# Refining an antibody Fv against FeoA

The target was the Fe2+ transport system protein FeoA from Actinomycetospora.

Target sequence: MRVPEITDATVRPLDQWPVGTRGVLRAVRAAGPRRRRLAELGFVPGAAVEVVGRGAGGLVVGVNADARVAIDRAGAEELWVAGHD

Starting heavy (HC) and light (LC) chains, each numbered sequentially: VH: QVQLVQSGAEVKKPGSSVKVSCKASGGTSRNYAFSWVRQAPGQGLEWMGRIIYISGITNYAQKFQGRVTITADKSTSTAYMELSSLRSEDTAVYYCARDEKIYTISGSYWVMFVWGQGTAVTVSS VL: DIQMTQSPSSLSASVGDRVTITCRASQSISNFVSWYQQKPGKAPKLLIYALDVLNSGVPSRFSGSGSGTDFTLTITSLQPEDFATYYCQQDYNGIATFGQGTKVEIK

This is the structural model for those sequences.
């Protein structure tokens, strides 16, 4: 399956958004079992996300104002988000 | 913002029991738990146990298994810790904390984000 | 229960110093480590969770690192408000344990 092309300048990988950013997940640039696992954690297009905290190896994301999910840098690079203030 | 308010200080005799309350207000997370942590004078922190708020499932530290009972009242957002057969070495400050679950790709674990003010319990004759 | 062995038990340091506190787990616990700060007469305060993620409002001079069984809290450029006792904590399999604490005192 081809990953959708991201052309909106305000849509970036989640790892590029500062702590406190709220936004909407636009695309998941992963395939197969990894995409499925991310979806099980709530990462599907349209999900509301918040960058709750950041560490050297990844970040913690609030999903749909409910679950908090720790993801590594690779995961953060796969999750493309339209940020809201 | 979540706030935890604990019941007041208690003085107890050896052999009796103490029940401390912890009332939560604020917050919107659905997947949380209450932990109880004690600290004897001049000593470190000692985790006693946890109750998962929605399910009522408890986990207890081995040292307190059989003496501690942790409960929650969902209608009042209040957790309770009861410690029985008190001894002088149970003299401590007892803290409640609200845990929130952090999910990972391989599992989940709890983090104590918010703490109550502590309840001093003195066990003496 | 998993034991957390923290060292040193105390240290003396000056403002501006770099302070390193270590914690060793009795078995591998992945990244299930948190760090807490406690000042006299106060409840503990969460500093770091998920190994290296700063809690809200925690200054960037605090950092966490490690893997497997060995974990480190580092304070770069120690400030007057950082004189406190620090605890590591793990929560593998739903049973939490704390290290015994490290008291950081002014030299």
């Amino acid at each position: 399956m081809r990953v959708p092309e991201i052309t909106d300048a305000t849509v970036r990988p989640l790892d590029q958004w500062p702590v406190g950013t709220r936004g909407v997940l636009r695309a998941v640039r992963a395939a197969g079992p990894r995409r499925r696992r991310l979806a099980e954690l709530g990462f599907v297009p349209g999900a509301a996300v918040e960058v709750v905290g950041r560490g050297a190896g990844g970040l913690v994301v609030g999903v749909n104002a409910d679950a908090r999910v720790a993801i590594d840098r690779a995961g953060a690079e796969e999750l493309w988000v339209a940020g809201h203030d | 913002q979540v706030q935890l308010v604990q019941s007041g200080a208690e003085v107890k005799k050896p052999g009796s029991s103490v029940k401390v309350s912890c009332k939560a207000s604020g917050g919107t997370s659905r997947n949380y738990a209450f932990s109880w942590v004690r600290q004897a004078p001049g000593q470190g922190l000692e985790w006693m146990g946890r109750i998962i708020y929605i399910s009522g499932i408890t986990n207890y530290a081995q040292k307190f298994q059989g003496r501690v009972t942790i409960t929650a009242d969902k209608s009042t957002s209040t957790a309770y810790m009861e410690l029985s057969s008190l001894r002088s070495e149970d003299t401590a400050v007892y803290y409640c904390a609200r845990d929130e679950k952090i999910y990972t790709i391989s599992g989940s674990y709890w983090v104590m984000f918010v703490w109550g003010q502590g309840t001093a319990v003195t066990v003496s004759s | 229960d998993i034991q957390m062995t923290q060292s040193p038990s105390s240290l003396s340091a000056s403002v501006g110093d770099r302070v390193t506190i270590t914690c060793r787990a009795s078995q591998s616990i992945s990244n299930f480590v948190s760090w807490y700060q406690q000042k006299p007469g106060k409840a503990p305060k969460l500093l770091i969770y998920a190994l290296d993620v700063l809690n809200s409002g925690v200054p960037s001079r605090f950092s966490g690192s490690g893997s497997g069984t060995d974990f480190t809290l580092t304070i770069t450029s120690l400030q007057p408000e950082d004189f406190a006792t620090y605890y590591c904590q793990q929560d593998y399999n739903g049973i939490a344990t704390f290290g015994q604490g490290t008291k950081v005192e002014i030299k």

All structures and effects on binding described here were predicted by computation, and none was measured in a laboratory.

## Trial 1: HC Gly107Ser / LC Asp52Thr

With HC Gly107Ser / LC Asp52Thr, computed binding went up, and the pair entered the baseline. In CDR-L2, LC Asp52 had rested against target Gly55 and hydrogen-bonded to the backbone of Ala56 and Gly57. Threonine kept only the Gly57 bond but lay against both glycines, which offer a small neighbor easy access to their backbone. HC position 107, in CDR-H3, made no consistent contact before or after. That hints at threonine as the cause, although neither replacement was tested alone.

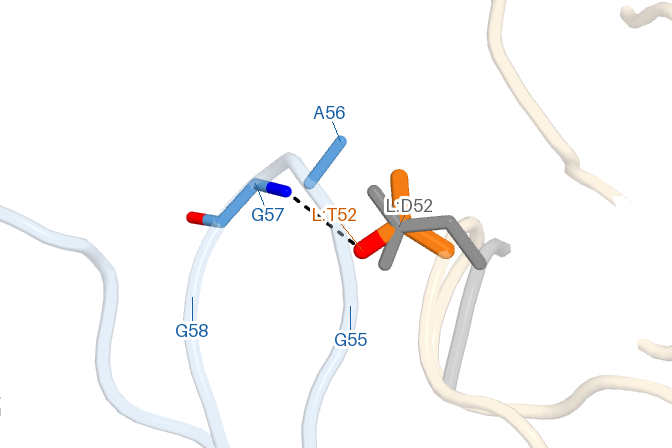
LC Asp52Thr beside target Gly55 to Gly58, with the old side chain in gray, the new one in orange and target residues in blue. The close-ups each come from a single predicted structure, whose polar contacts are dashed; only those that persist from model to model count as bonds in the text.

## Trial 2: HC Tyr103Phe

HC Tyr103Phe left computed binding essentially unchanged, so the baseline kept tyrosine. Both versions of this CDR-H3 residue leaned on target Ala67 and Val69 and formed backbone-to-backbone hydrogen bonds with Arg68 and Ala70. Neither interaction called for the tyrosine hydroxyl, which probably explains why it was dispensable.

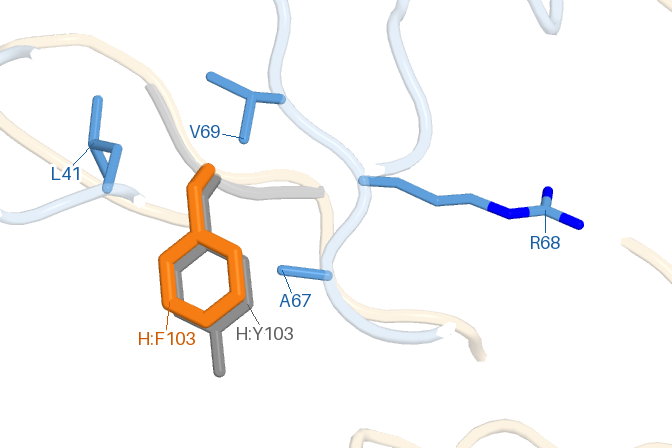
HC Tyr103Phe with target Leu41, Ala67, Arg68 and Val69.

## Trial 3: HC Glu100Gln

The calculation favored HC Glu100Gln, which joined the baseline. In CDR-H3, glutamate had formed a salt bridge with target Arg68, whereas the neutral glutamine simply lay against it. Elsewhere, HC Asn31 gained a hydrogen bond to target Asp66. Giving up a salt bridge can pay when burying the charge costs more than the pairing returns. That, or the new hydrogen bond, may have accounted for the gain.

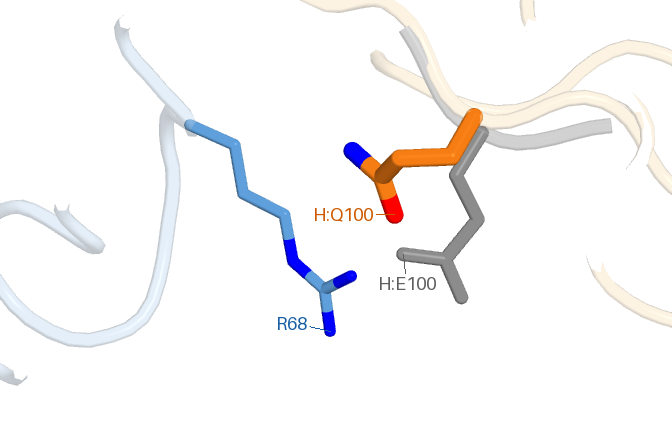
HC Glu100Gln next to target Arg68.

## Trial 4: HC Tyr103Phe

Tried on the baseline containing HC Gln100, HC Tyr103Phe made no appreciable difference to computed binding and was set aside. Tyrosine by now reached target Leu41 as well as Ala67 and Val69. Phenylalanine reproduced those contacts and the backbone bonds to Arg68 and Ala70, again suggesting that this nonpolar patch had little use for the hydroxyl.

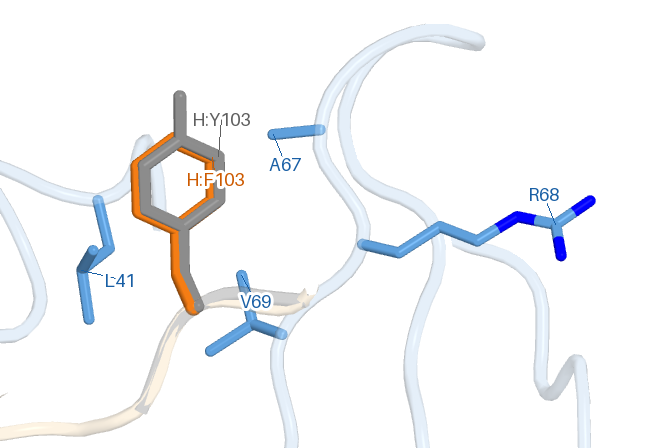
HC Tyr103Phe among target Leu41, Ala67, Arg68 and Val69.

## Trial 5: LC Thr52Ser

LC Thr52Ser was computed to be neutral, and threonine stayed. Serine, shorter by a methyl group, no longer nestled against target Gly57, but it still touched Gly55 and hydrogen-bonded to the Gly57 backbone. The hydroxyl shared by the two residues seemed to matter more than the extra surface contact.

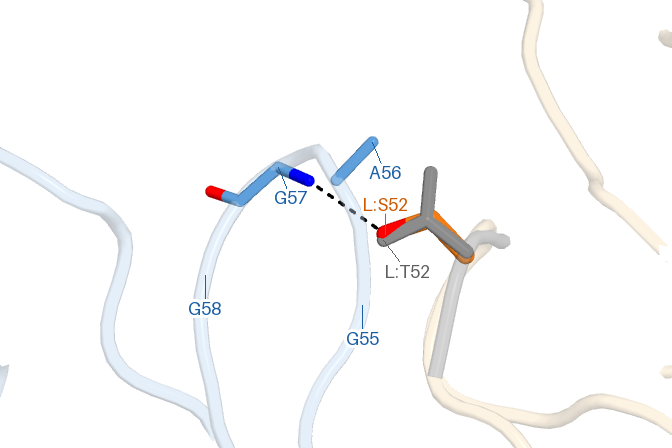
LC Thr52Ser alongside target Gly55, Ala56, Gly57 and Gly58.

## Trial 6: HC Tyr103Ser

Computed binding went down with HC Tyr103Ser, and the replacement was dropped. The backbone bonds to target Arg68 and Ala70 survived, but serine lost the ring's contacts with Leu41, Ala67 and Val69. New contacts from HC Ile102 to target Ala70 and from HC Ile105 to target Leu41 evidently did not compensate. Together with the phenylalanine results, this pointed to the ring as the useful part of the side chain.

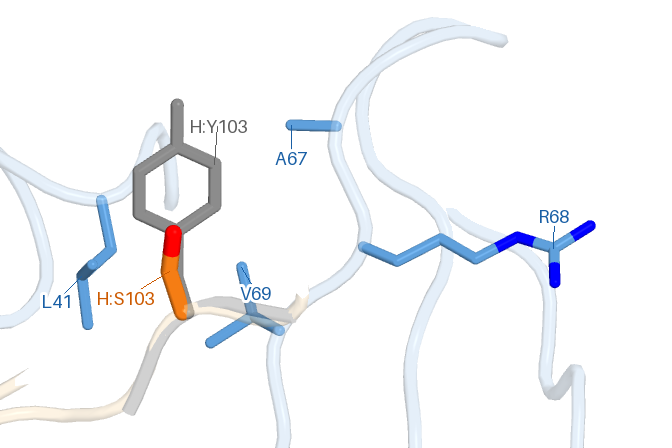
HC Tyr103Ser shown with target Leu41, Ala67, Arg68 and Val69.

## Trial 7: HC Ile105Asp

HC Ile105Asp was expected to hurt binding and was not kept. This CDR-H3 isoleucine had sat against Arg37 and Leu38 on a target helix, with its backbone hydrogen-bonded to Arg37. Aspartate traded all of that for a salt bridge to Arg37. In addition, HC Thr104 lost its backbone bond to that arginine, and HC Tyr103 lost touch with target Leu41. The charge pair was apparently poor compensation for the nonpolar contacts and backbone bonds.

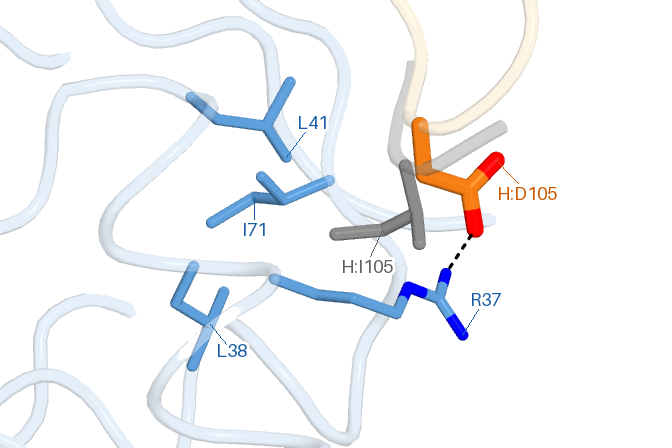
HC Ile105Asp near target Arg37, Leu38, Leu41 and Ile71.

## Trial 8: HC Thr104Asp

The design carrying HC Thr104Asp ranked lower, leaving the baseline as it was. Threonine, also in CDR-H3, had hydrogen-bonded to target Arg37 through its backbone. Aspartate lost that bond and only grazed target Leu41 and Ala70. Although a backbone bond does not use the side chain directly, the replacement may have shifted the loop, and it put a charge near nonpolar surface.

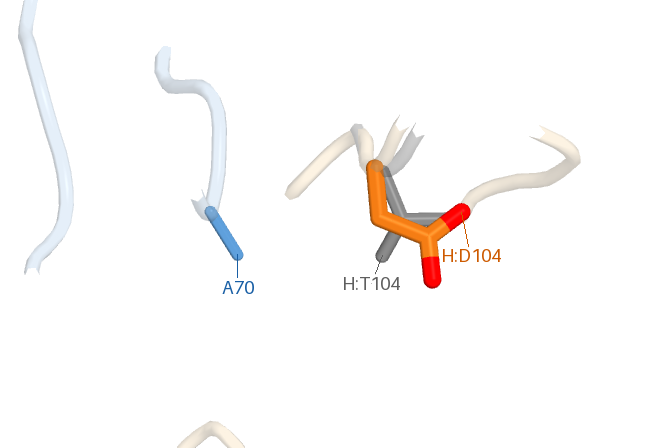
HC Thr104Asp beside target Ala70.

## Trial 9: HC Ile105Trp

HC Ile105Trp was expected neither to help nor to hurt, so it was passed over. Tryptophan preserved the backbone bond to target Arg37 and spread beyond Arg37 and Leu38 to Arg34 and Leu41. HC Ser29 also gained a hydrogen bond to target Asp66, while HC Tyr103 lost its contact with Leu41. The helix had room for a large ring, but the gain may have come partly at a neighbor's expense.

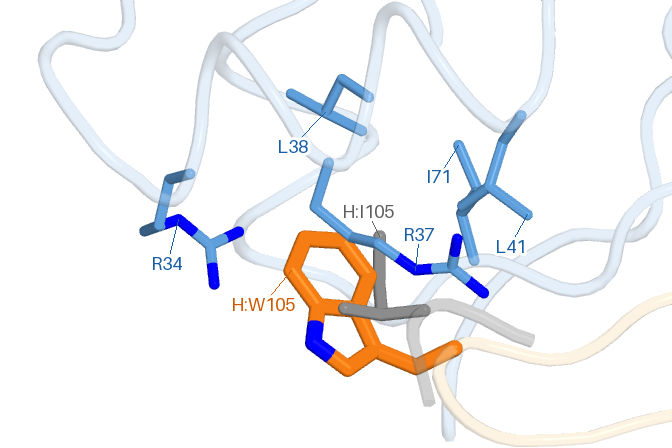
HC Ile105Trp with target Arg34, Arg37, Leu38, Leu41 and Ile71.

## Trial 10: HC Arg30Gln / LC Thr52Tyr

The combination HC Arg30Gln / LC Thr52Tyr was computed to be unfavorable, and neither replacement went forward. In CDR-H1, HC Arg30 had formed a salt bridge with target Asp66, while glutamine found no lasting partner. LC Tyr52 retained the contacts with target Gly55 and Gly57, including the hydrogen bond, and added Gly58. The missing salt bridge was the more visible cost, though the pairing left tyrosine's own effect unresolved.

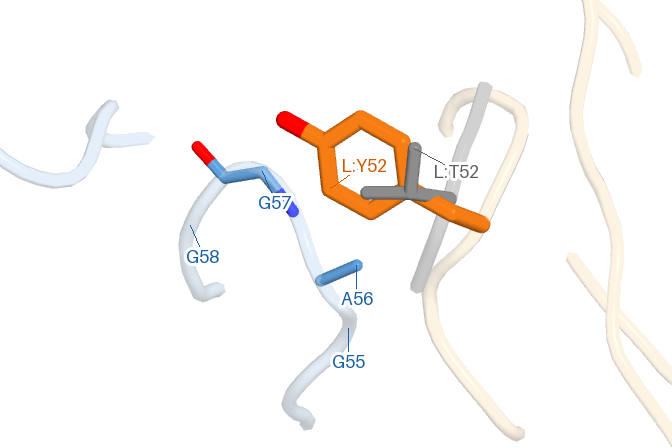
LC Thr52Tyr next to target Gly55, Ala56, Gly57 and Gly58.

## Trial 11: HC Ile102Trp / LC Val53Ser

HC Ile102Trp / LC Val53Ser ranked far lower and was discarded. In the baseline, HC Ile102 in CDR-H3 lay against target Arg68, and LC Val53 in CDR-L2 covered target Gly53, Arg54 and Val60. The altered Fv could not be placed reliably on the target, so there were no new contacts to interpret. Crowding by tryptophan, loss of valine's nonpolar surface, or both could have been responsible.

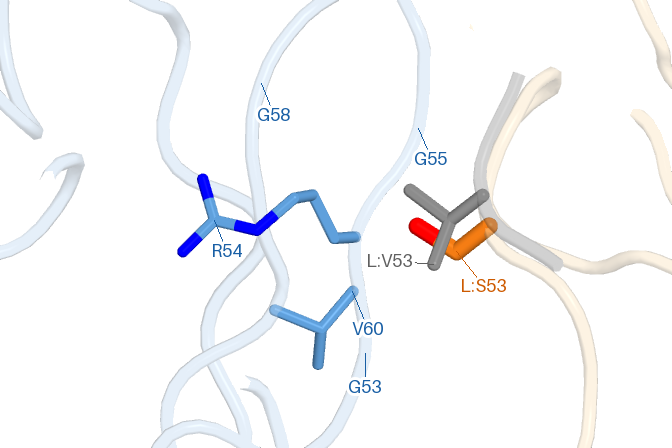
LC Val53Ser with target Gly53, Arg54, Gly55, Gly58 and Val60.

## Trial 12: LC Tyr49Trp

The calculation strongly disfavored LC Tyr49Trp, and tyrosine remained. This framework residue, just ahead of CDR-L2, had rested on target Val60. Tryptophan reached Val52 too, and HC Ser29 picked up a hydrogen bond to target Asp66. However, LC Thr52 lost both its hydrogen bond and its close fit to target Gly57. The larger ring plausibly nudged CDR-L2 away from the target's glycine-rich loop.

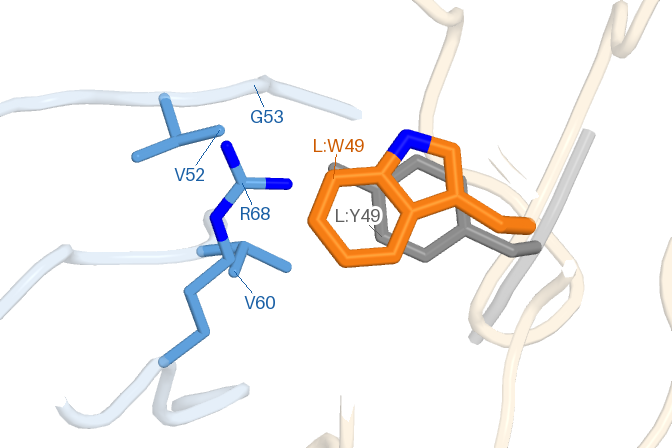
LC Tyr49Trp near target Val52, Gly53, Val60 and Arg68.

## Trial 13: LC Thr52Ile

Computed binding went down sharply with LC Thr52Ile, which was rejected. Isoleucine still touched target Gly57, but the hydrogen bond to its backbone and the contact with Gly55 disappeared. Isoleucine is branched like threonine but has no hydroxyl. Since serine had been tolerated, the likely problem was a purely nonpolar side chain facing backbone that needed a polar partner.

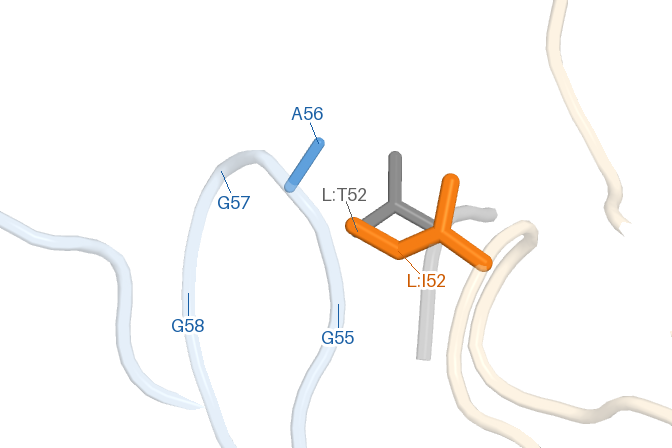
LC Thr52Ile beside target Gly55, Ala56, Gly57 and Gly58.

## Trial 14: HC Ile105Met

HC Ile105Met was expected to help binding and became part of the baseline. Like isoleucine, methionine lay against target Arg37 and Leu38 and hydrogen-bonded to Arg37 through its backbone. The unchanged contacts did not explain the gain. One possibility is that the flexible, unbranched side chain settled more comfortably against the helix.

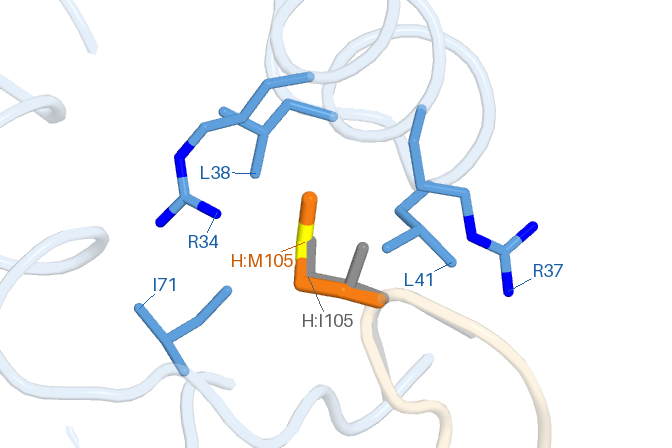
HC Ile105Met among target Arg34, Arg37, Leu38, Leu41 and Ile71.

## Trial 15: HC Ser107Thr

With HC Ser107Thr, computed binding held level, and serine was retained. Both residues merely brushed target Arg37. At this edge of the interface, an added methyl group presumably had little to gain or disturb.

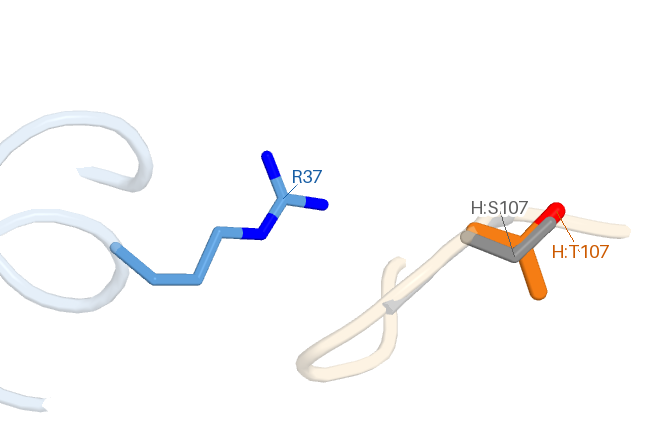
HC Ser107Thr near target Arg37.

## Trial 16: HC Arg30Tyr / HC Ser107Val

HC Arg30Tyr / HC Ser107Val was disfavored by the calculation, so the baseline stood. Tyrosine gave up the salt bridge to target Asp66 and made only glancing contact with it. Valine, like serine, scarcely reached target Arg37. Both designs lacking HC Arg30 had now ranked lower, which suggested that its charge was useful, although each carried a second replacement.

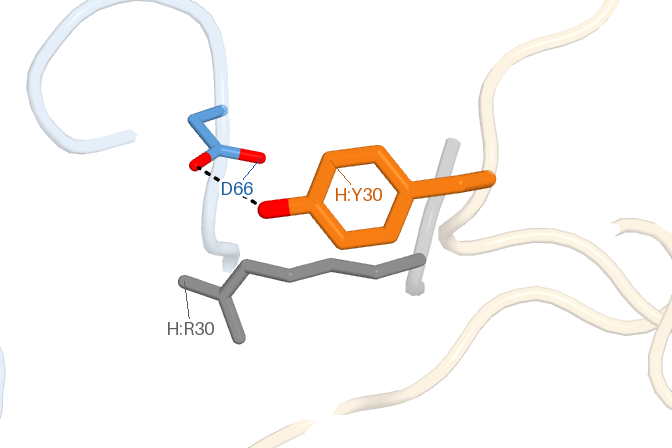
HC Arg30Tyr next to target Asp66.

## Trial 17: LC Phe32Ile

LC Phe32Ile had no clear effect on computed binding and was not adopted. Neither residue at this CDR-L1 position engaged the target consistently, so exchanging the ring for a smaller nonpolar side chain probably left the interface undisturbed.

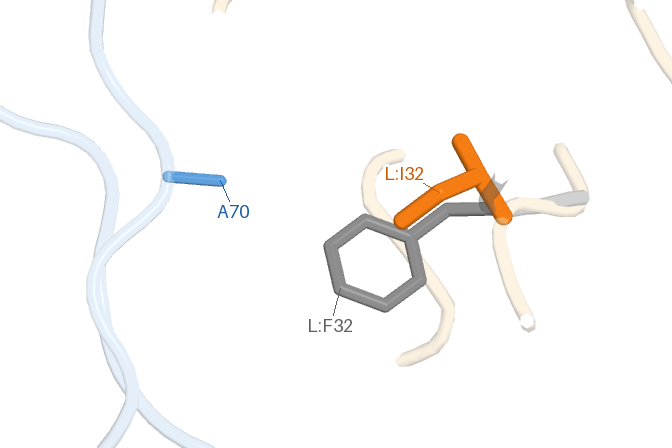
LC Phe32Ile shown with target Ala70.

## The final design

The best design carried HC Glu100Gln / HC Ile105Met / HC Gly107Ser / LC Asp52Thr. It ranked far higher than the starting Fv, and its interface was predicted with confidence.

Final sequences: VH: QVQLVQSGAEVKKPGSSVKVSCKASGGTSRNYAFSWVRQAPGQGLEWMGRIIYISGITNYAQKFQGRVTITADKSTSTAYMELSSLRSEDTAVYYCARDQKIYTMSSSYWVMFVWGQGTAVTVSS VL: DIQMTQSPSSLSASVGDRVTITCRASQSISNFVSWYQQKPGKAPKLLIYALTVLNSGVPSRFSGSGSGTDFTLTITSLQPEDFATYYCQQDYNGIATFGQGTKVEIK

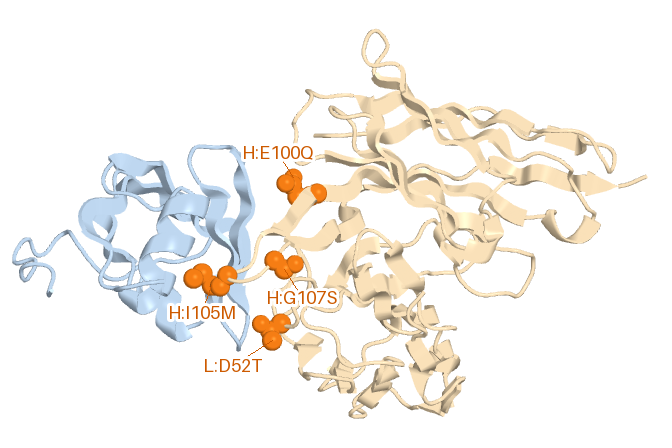
The final complex, with the target in pale blue, the binder in pale orange and side chains that differ from the start as orange spheres.

## What FeoA wants from a binder

In CDR-H3, the predictions favored nonpolar contacts supported by backbone hydrogen bonds. HC position 103 paired its backbone with target Arg68 and Ala70 and did best with an aromatic ring, tyrosine or phenylalanine, over Leu41, Ala67 and Val69. The backbones of HC Thr104 and Met105 held target Arg37, and methionine outranked isoleucine against the helix. Beside target Arg68, where HC Ile102 also sat, neutral glutamine was preferred to glutamate at HC position 100.

On the light chain, the predictions favored threonine or serine at position 52 to hydrogen-bond with the target's Gly57 backbone. LC Tyr49 and Val53 covered target Val60, and LC Leu54 paired its backbone with target Arg54. In CDR-H1, HC Arg30 and Asn31 met target Asp66, and the arginine appeared worth keeping.

The calculations argued against aspartate at HC 104 or 105, serine at HC 103, isoleucine at LC 52, tryptophan at LC 49, and the combination of HC Trp102 with LC Ser53. Extra contacts or a new salt bridge did not ensure better predicted binding, particularly when existing hydrogen bonds were lost in exchange.